# Mutating an antibody Fv against Salinibacter ruber RuvA

The target was the Holliday junction branch migration subunit RuvA from Salinibacter ruber: MIDYVSGTLVDKTTDSALVDVNGLGYRVHVPTSTYKRLPDTDEEVTLHTYHYLREDDESLYGFATKAERTVFETMTGVSRVGPKLALSALSAMTPTELRDHVMEGDKSRLTQISGVGTKTADRLIVELRDRLADLDVLEDTSPLSGGSDARAEARADALEALTELGLSKADAERSIRQVLRDNAGIQSADELVRRALKADQE

The starting binder was this antibody Fv: VH: QVQLQESGPGLVRPSQTLSLTCTVSGYSISSGYYWSWVRQPPGRGLEWIGYIYYSGSTTYNPSLKSRVTMLRDTSKNQFSLRLSSVTAADTAVYYCARDSYYYGSGDYYNPFDYWGQGSLVTVSS VL: DIQMTQSPSSLSASVGDRVTITCRASQSISSYLNWYQQKPGKAPKLLIYAASSLQSGVPSRFSGSGSGTDFTFTISSLQPEDIATYYCQQSYSDPLTFGQGTKVEIK

Folding the sequences together gives this model.
Amino acid sequence: MIDYVSGTLVDKTTDSALVDVNGLGYRVHVPTSTYKRLPDTDEEVTLHTYHYLREDDESLYGFATKAERTVFETMTGVSRVGPKLALSALSAMTPTELRDHVMEGDKSRLTQISGVGTKTADRLIVELRDRLADLDVLEDTSPLSGGSDARAEARADALEALTELGLSKADAERSIRQVLRDNAGIQSADELVRRALKADQE
Amino acid sequence: QVQLQESGPGLVRPSQTLSLTCTVSGYSISSGYYWSWVRQPPGRGLEWIGYIYYSGSTTYNPSLKSRVTMLRDTSKNQFSLRLSSVTAADTAVYYCARDSYYYGSGDYYNPFDYWGQGSLVTVSS
Amino acid sequence: DIQMTQSPSSLSASVGDRVTITCRASQSISSYLNWYQQKPGKAPKLLIYAASSLQSGVPSRFSGSGSGTDFTFTISSLQPEDIATYYCQQSYSDPLTFGQGTKVEIK
């Protein structure tokens, strides 16, 4: 219904953003990971949104990335997982980390999410395993306003190359993320692969 | 509308297996929720034994896990409890109960909202 | 295992009195706390879920509050039909556990 909100950031808290869109103020609930990426107030912001509707609850949720929105939508839409729990998960973990822990059945890691006990962790594993299996890591890195198409392409090429060289997809993704954390400006797949292989060796 | 009813022998000899069945009407046990067994020794408090999730997965109380098996028969809309190697300490009223989904303030909560009437099982020579 | 400790174990009060029962969890359970009423010879009946949410059909004199480890159940004006044993129960982590119960009687 409401797919994105783009306007002036009027106010922010650790779990919400108030965005003014031509005189309409939208209060958007956000995970901590999105809060940390919000600009200063009075600056322009665009958030990927999900309009959560129930008979007795209506709220707008917002995310810095489409991958986060997809995980939120998957969690809340099909599995008896409320939006508060879904936000807690995305505040504690990246989409990739959450997918991996659910796929591995790693209950001990899932219970580290605030508000998640063993009963809820078991439910997340049972309900979400098949639905999170196909989450595309590359969408996790696509910014709304500024990501270079060349950088996205370089990441995709590097991932393919590393898996052809024998790394698991998870290890390749981890190595590429590590390299880009340390060297944000790299736009060459060959350079990403070279550095990722050195990081994996250590 | 949803009703749960326990059935099974009221007397079991020590070292034998206690076996109870819960028959559910008004809702399919494979369509949702957790389906639990809870027991209460005479004059004492409540102890959760275990549940079957609607997907078929089971979880048991660690204190009983070595002796407990729970199964379901979806064609009869029933789930069952087997407790092996019983002693007098296993004498209790046994309840089956539904562990449901209740929404509030952005989360789901799981109270026991429907209970059977209870079945007393006595373990005695 | 999460231990649930109720206090007091029993109490006696007059009709119209305010009754308070406390429940403490050995670790945080957020708001995953339920309250049940059990009359002699009957199954438990859900009164309150999510620490403070009143179950449909339950009289408004019953209420609950708390989060984390400390929870309170209150009967604002005790009625004769409220003679029962009351249990708290956590649904945060397996094994699911109950308090030991509080028996409420009329003086």

Numbering runs sequentially along each chain, not by an antibody scheme. Binder residues are labelled heavy or light, and all others belong to RuvA. Both the structures and the changes in binding were computed, not measured.

The site had two main patches. Around RuvA G115 to E127, light CDR-L3 lay along G115 to K119, heavy D99 formed a salt bridge with K119, and heavy Y53 and Y54 hydrogen-bonded to E127. Heavy CDR-H3 also covered the second patch, R80 to L85, and reached across to R54 and D57.

Each round was compared with the baseline, meaning the best design up to that point.

## Round 1: heavy Y34D+Y54K+Y101Q+S105D+D107E

The predicted effect of heavy Y34D+Y54K+Y101Q+S105D+D107E was strongly negative. Heavy D34 gained salt bridges with R80 and R123 but gave up the tyrosine's packing on K119. Heavy K54 failed to engage E127 despite its complementary charge, and heavy Q101 left R80 and R123 for S79. Heavy E107 lost the hydrogen bond to the L85 backbone, while heavy D105 added a backbone bond to K84.

The new charge pairs probably could not repay the lost aromatic contacts, although no single mutation could be blamed. The starting design remained the baseline.

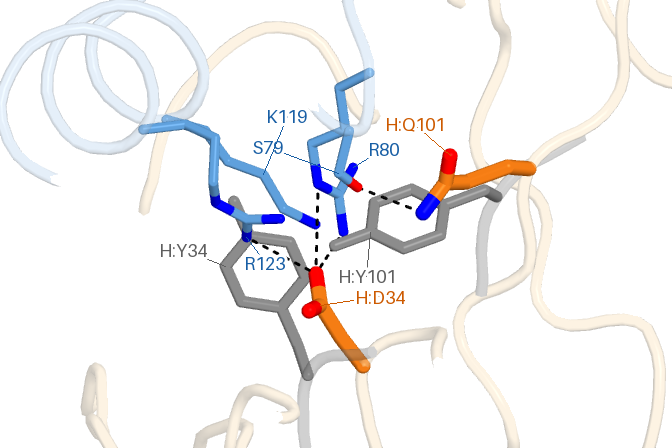
Heavy Y34D and Y101Q, with old side chains in gray, new ones in orange, and RuvA S79, R80, K119 and R123 in blue. Dashes in these pictures mark polar contacts in a single prediction; the description keeps to bonds found in a majority of the models.

## Round 2: heavy T59N+D99Q+Y103Q, light Y32T

Heavy T59N+D99Q+Y103Q with light Y32T was predicted to weaken binding greatly and was dropped. The mutant could not be placed reliably, so its contacts were unknown. Beforehand, heavy D99 had paired with K119, and heavy Y103 had rested against R54, D57 and P83. Losing that charge and that ring seemed the likelier cause, since heavy T59 and light Y32 had only grazed RuvA.

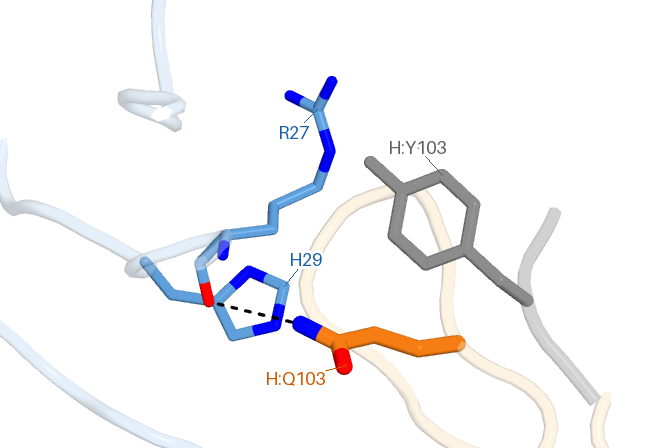
Heavy Y103Q with RuvA R27 and H29, the old binder superimposed on the new pose.

## Round 3: heavy G32D+G104T+N110E, light S93D+D94T

Heavy G32D+G104T+N110E with light S93D+D94T was predicted to strengthen binding and became the baseline. Heavy E110 replaced a hydrogen bond to R123 with salt bridges to both K119 and R123. Heavy D32 reached R80, while heavy T104 made no lasting contact.

Light T94 removed a negative charge near D122 and added a hydrogen bond to T118. Light D93 kept the serine's contacts, and light Y92 gained a backbone bond with T118. Better charge matching plausibly explained the gain, but the credit belonged to the whole set.

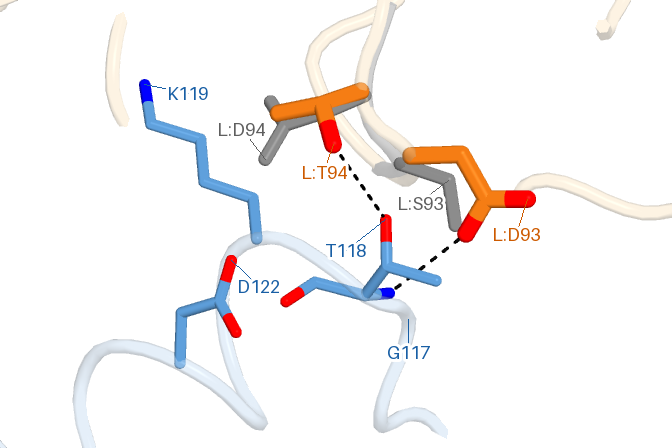
Light S93D and D94T beside RuvA G117, T118, K119 and D122.

## Round 4: heavy Y34W

Heavy Y34W alone was far inferior by the score and was rejected. The tryptophan still lay against K119, but light Y92 lost its backbone bonds with T118 and K119, and heavy D107 traded its L85 hydrogen bond for packing. The larger ring may have wedged the neighbouring loops out of position.

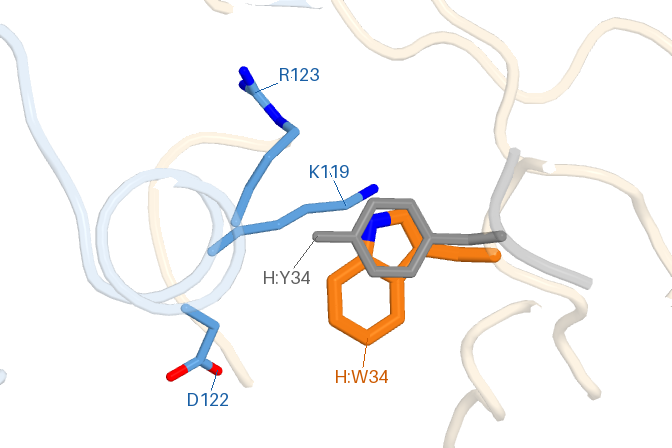
Heavy Y34W with RuvA K119, D122 and R123.

## Round 5: heavy Y103W, light Y92H

Heavy Y103W with light Y92H had a slightly negative predicted effect, leaving the baseline unchanged. Heavy W103 added contact with Y52 and moved its hydrogen bond from D57 to D56. Light H92 kept its backbone bonds but no longer covered G115 and V116, and heavy D107 shifted from K84 and L85 to G82. These losses apparently just outweighed the gains.

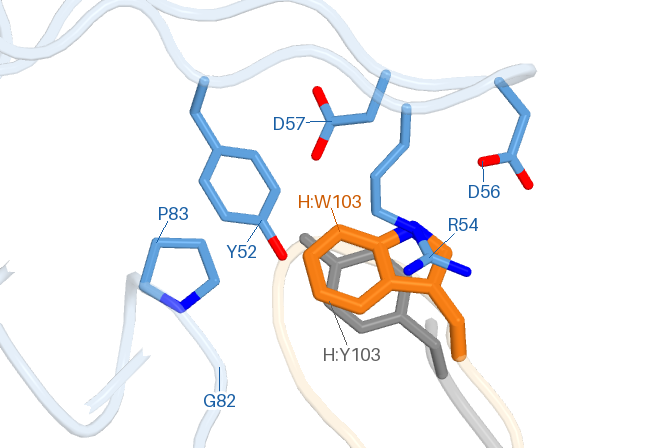
Heavy Y103W among RuvA Y52, R54, D56, D57, G82 and P83.

## Round 6: heavy D32G+Y101W

Heavy D32G+Y101W was slightly superior by the score and was carried forward. Restoring heavy G32 removed a salt bridge with R80, while heavy W101 leaned on R80 alone where the tyrosine had also touched R123. A broad indole ring suits arginine's flat charged group, which may have compensated. Exposed salt bridges often contribute little, because water already solvates both partners well.

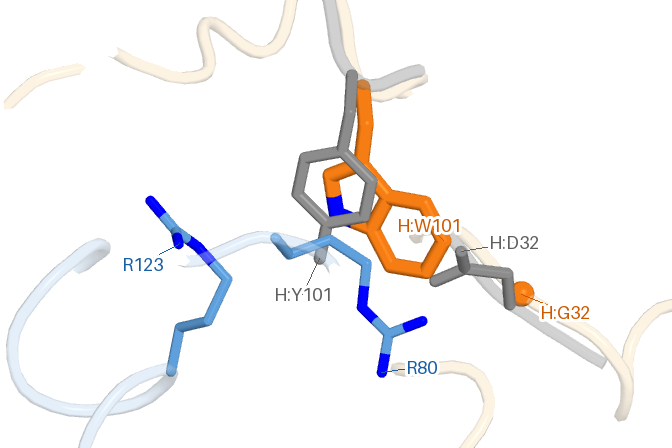
Heavy Y101W and D32G near RuvA R80 and R123.

## Round 7: heavy W101Y+E110D

Heavy W101Y+E110D was predicted to be tolerated, with essentially no change, so the baseline stood. Heavy Y101 still met R80, and the shorter heavy D110 still bridged K119 and R123. Either ring and either acid seemed able to do the job.

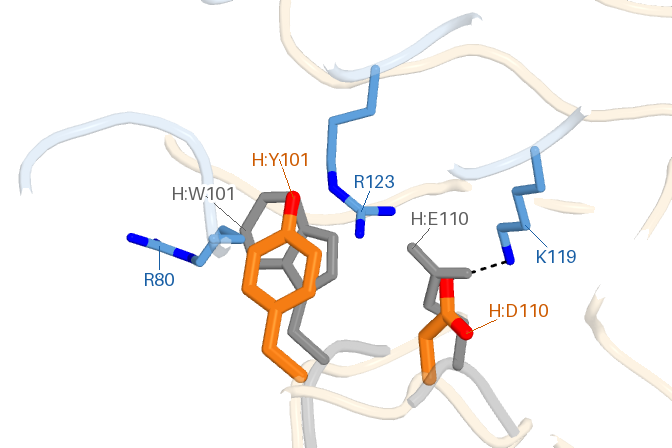
Heavy E110D and W101Y with RuvA R80, K119 and R123.

## Round 8: heavy S57R+W101Y

Heavy S57R+W101Y was predicted to weaken binding and was not kept. Heavy R57 formed a salt bridge with D122 where the serine had made no stable contact, and heavy Y101 stayed on R80. These contacts did not explain the decline. Because heavy W101Y had been part of a neutral pair in round 7, suspicion fell on the arginine.

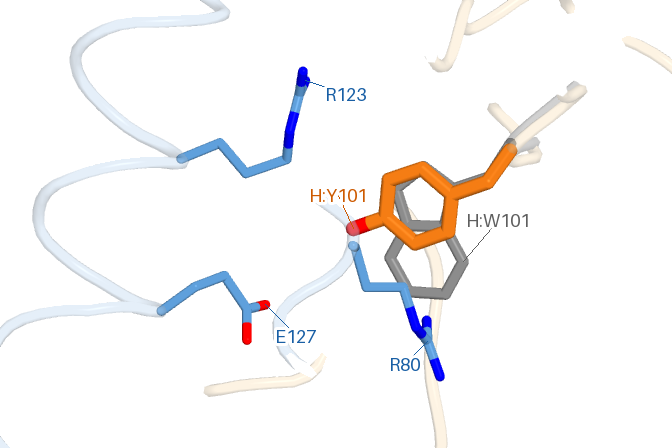
Heavy W101Y alongside RuvA R80, R123 and E127.

## Round 9: heavy D107N, light T94Y

The predicted effect of heavy D107N with light T94Y was about neutral, and neither was adopted. Heavy N107 kept the L85 backbone bond but stopped packing against K84. Light Y94 extended to D122 and hydrogen-bonded to it, while heavy Y51 lost K119 and light D93 lost its packing on T118. The exchanges appeared to cancel out.

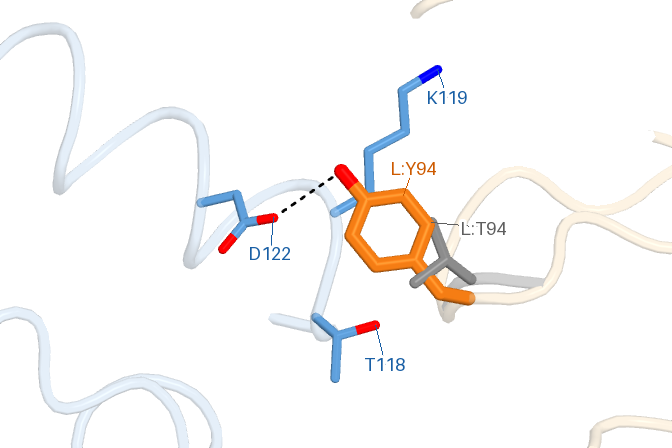
Light T94Y with RuvA T118, K119 and D122.

## Round 10: heavy G32D+W101Y, light S91D

Heavy G32D+W101Y with light S91D was predicted to be severely damaging and was discarded. Light D91 made a salt bridge with K119, which the serine had only brushed, and heavy D32 and Y101 both engaged R80. However, the binder shifted, and heavy Y103 lost its packing on R54 and P83 and its hydrogen bond to D57.

The heavy mutations merely restored the round 3 design, which had been only slightly inferior by the score, so light S91D accounted for most of the drop. Another acid at K119 may have pulled the Fv away from the other patch.

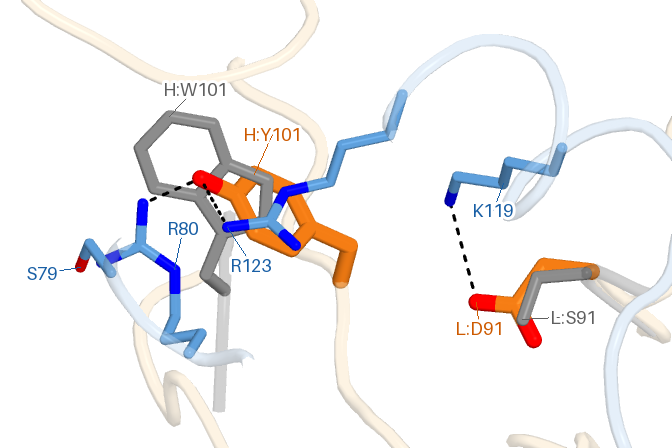
Heavy W101Y and light S91D with RuvA S79, R80, K119 and R123, the old binder superimposed on the new pose.

## Round 11: heavy G32D+S100D+W101Y

Heavy G32D+S100D+W101Y was level with the baseline by the score and did not replace it. Heavy D100, like the serine, found no steady partner, and heavy Y101 added a hydrogen bond to S79. Heavy D32, D99 and E110 all paired with R80, but heavy D99 let go of K119. The extra acids seemed to redistribute salt bridges without a net benefit.

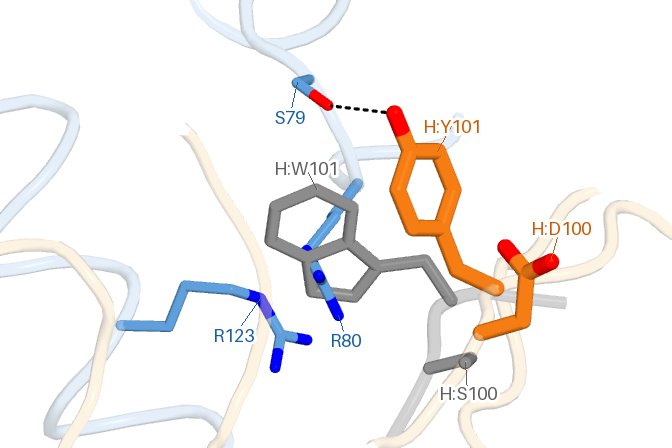
Heavy W101Y and S100D near RuvA S79, R80 and R123.

## Round 12: heavy S55R+E110D+Y114I

Heavy S55R+E110D+Y114I was predicted to be slightly advantageous and became the baseline. Where the serine had hardly reached V126, heavy R55 lay across V126 and E127 and formed a salt bridge with E127, although heavy Y54 lost its packing there. Heavy D110 preserved the glutamate's contacts, and heavy position 114 made no persistent contact before or after. The arginine was the likeliest contributor, but it was never tested alone.

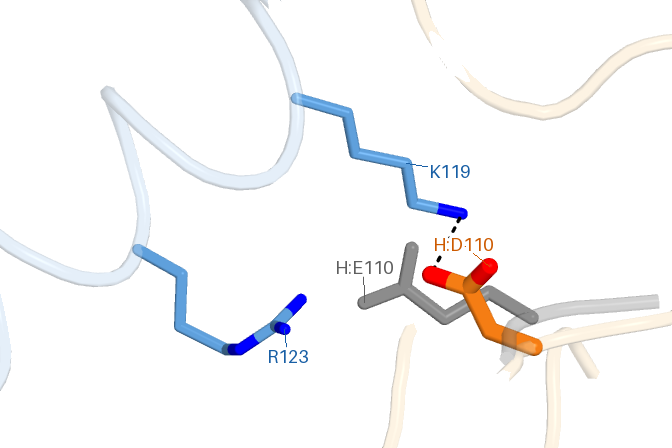
Heavy E110D with RuvA K119 and R123.

## Round 13: light Y92L+T94Q+L96Y

Light Y92L+T94Q+L96Y had a large negative predicted effect and was set aside. Light L92 touched only G115 and lost the backbone bonds with T118 and K119, while light Q94 lost the hydrogen bonds to T118. Light Y96 gained one to K119, but heavy Y34 and Y53 both lost contacts with R123. CDR-L3 had probably lost its close fit, a reminder that side-chain changes can undo main-chain bonds.

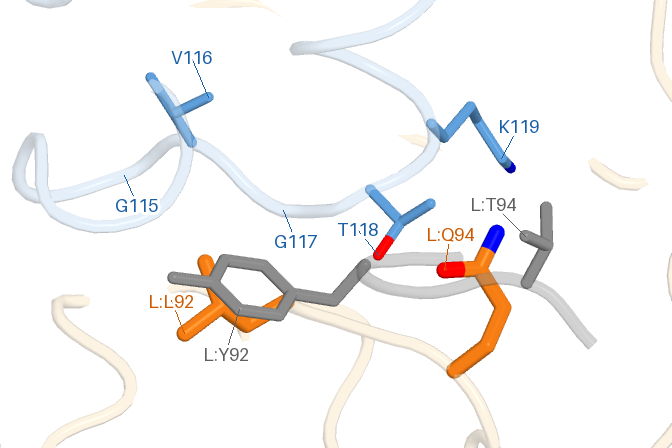
Light Y92L and T94Q along RuvA G115 to K119.

## Round 14: heavy G106Y, light D93E

Heavy G106Y with light D93E was predicted to weaken binding slightly, so the baseline held. Heavy Y106 kept the backbone bond with K84 and added contact with D57, whereas the longer light E93 lost the hydrogen bond to the T118 backbone. That loss, or the cost of replacing a flexible loop glycine, could have tipped the balance.

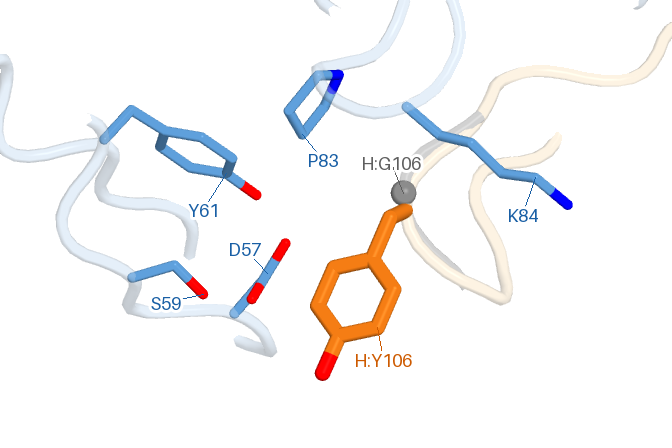
Heavy G106Y with RuvA D57, S59, Y61, P83 and K84.

## The final design

The best design overall came from round 12: VH: QVQLQESGPGLVRPSQTLSLTCTVSGYSISSGYYWSWVRQPPGRGLEWIGYIYYRGSTTYNPSLKSRVTMLRDTSKNQFSLRLSSVTAADTAVYYCARDSWYYTSGDYYDPFDIWGQGSLVTVSS VL: DIQMTQSPSSLSASVGDRVTITCRASQSISSYLNWYQQKPGKAPKLLIYAASSLQSGVPSRFSGSGSGTDFTFTISSLQPEDIATYYCQQSYDTPLTFGQGTKVEIK

It carried heavy S55R+Y101W+G104T+N110D+Y114I and light S93D+D94T. It was far superior to the start by the score, and its interface was predicted with confidence.

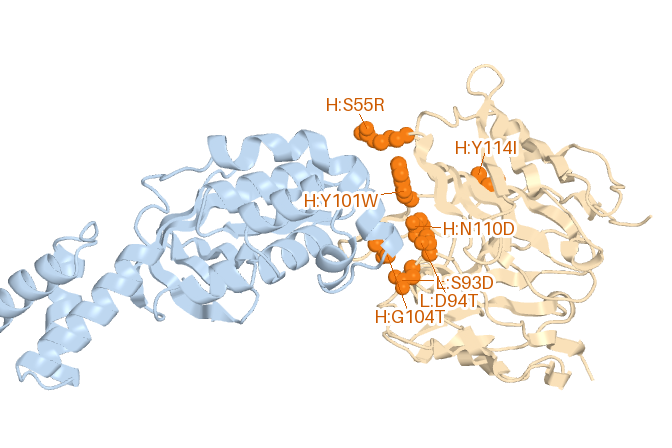
The whole final complex, with RuvA in pale blue, the binder in pale orange, and side chains that differ from the start as orange spheres.

## What RuvA wants from a binder

The predictions favored acids facing K119 and R123: aspartate at heavy 99 and either aspartate or glutamate at heavy 110. Aromatics surrounded them, with heavy Y34 and Y51 on K119, heavy Y53 and Y54 at E127, and tryptophan or tyrosine at heavy 101 on R80. Arginine at heavy 55 appeared to suit the E127 edge.

The favored designs also held both ends of the site. At one end, heavy Y103 and Y108 covered R54, D57 and R80 to P83, while heavy 106 and 107 hydrogen-bonded to the K84 and L85 backbone. At the other, light Y92 and D93 and an uncharged threonine or tyrosine at light 94 followed G115 to K119.

The predictions argued against tryptophan at heavy 34, aspartate at light 91 and, less certainly, arginine at heavy 57. They also disfavored sets that stripped interface tyrosines or broke the CDR-L3 backbone bonds. New salt bridges accompanied predicted gains only when the existing fit largely survived.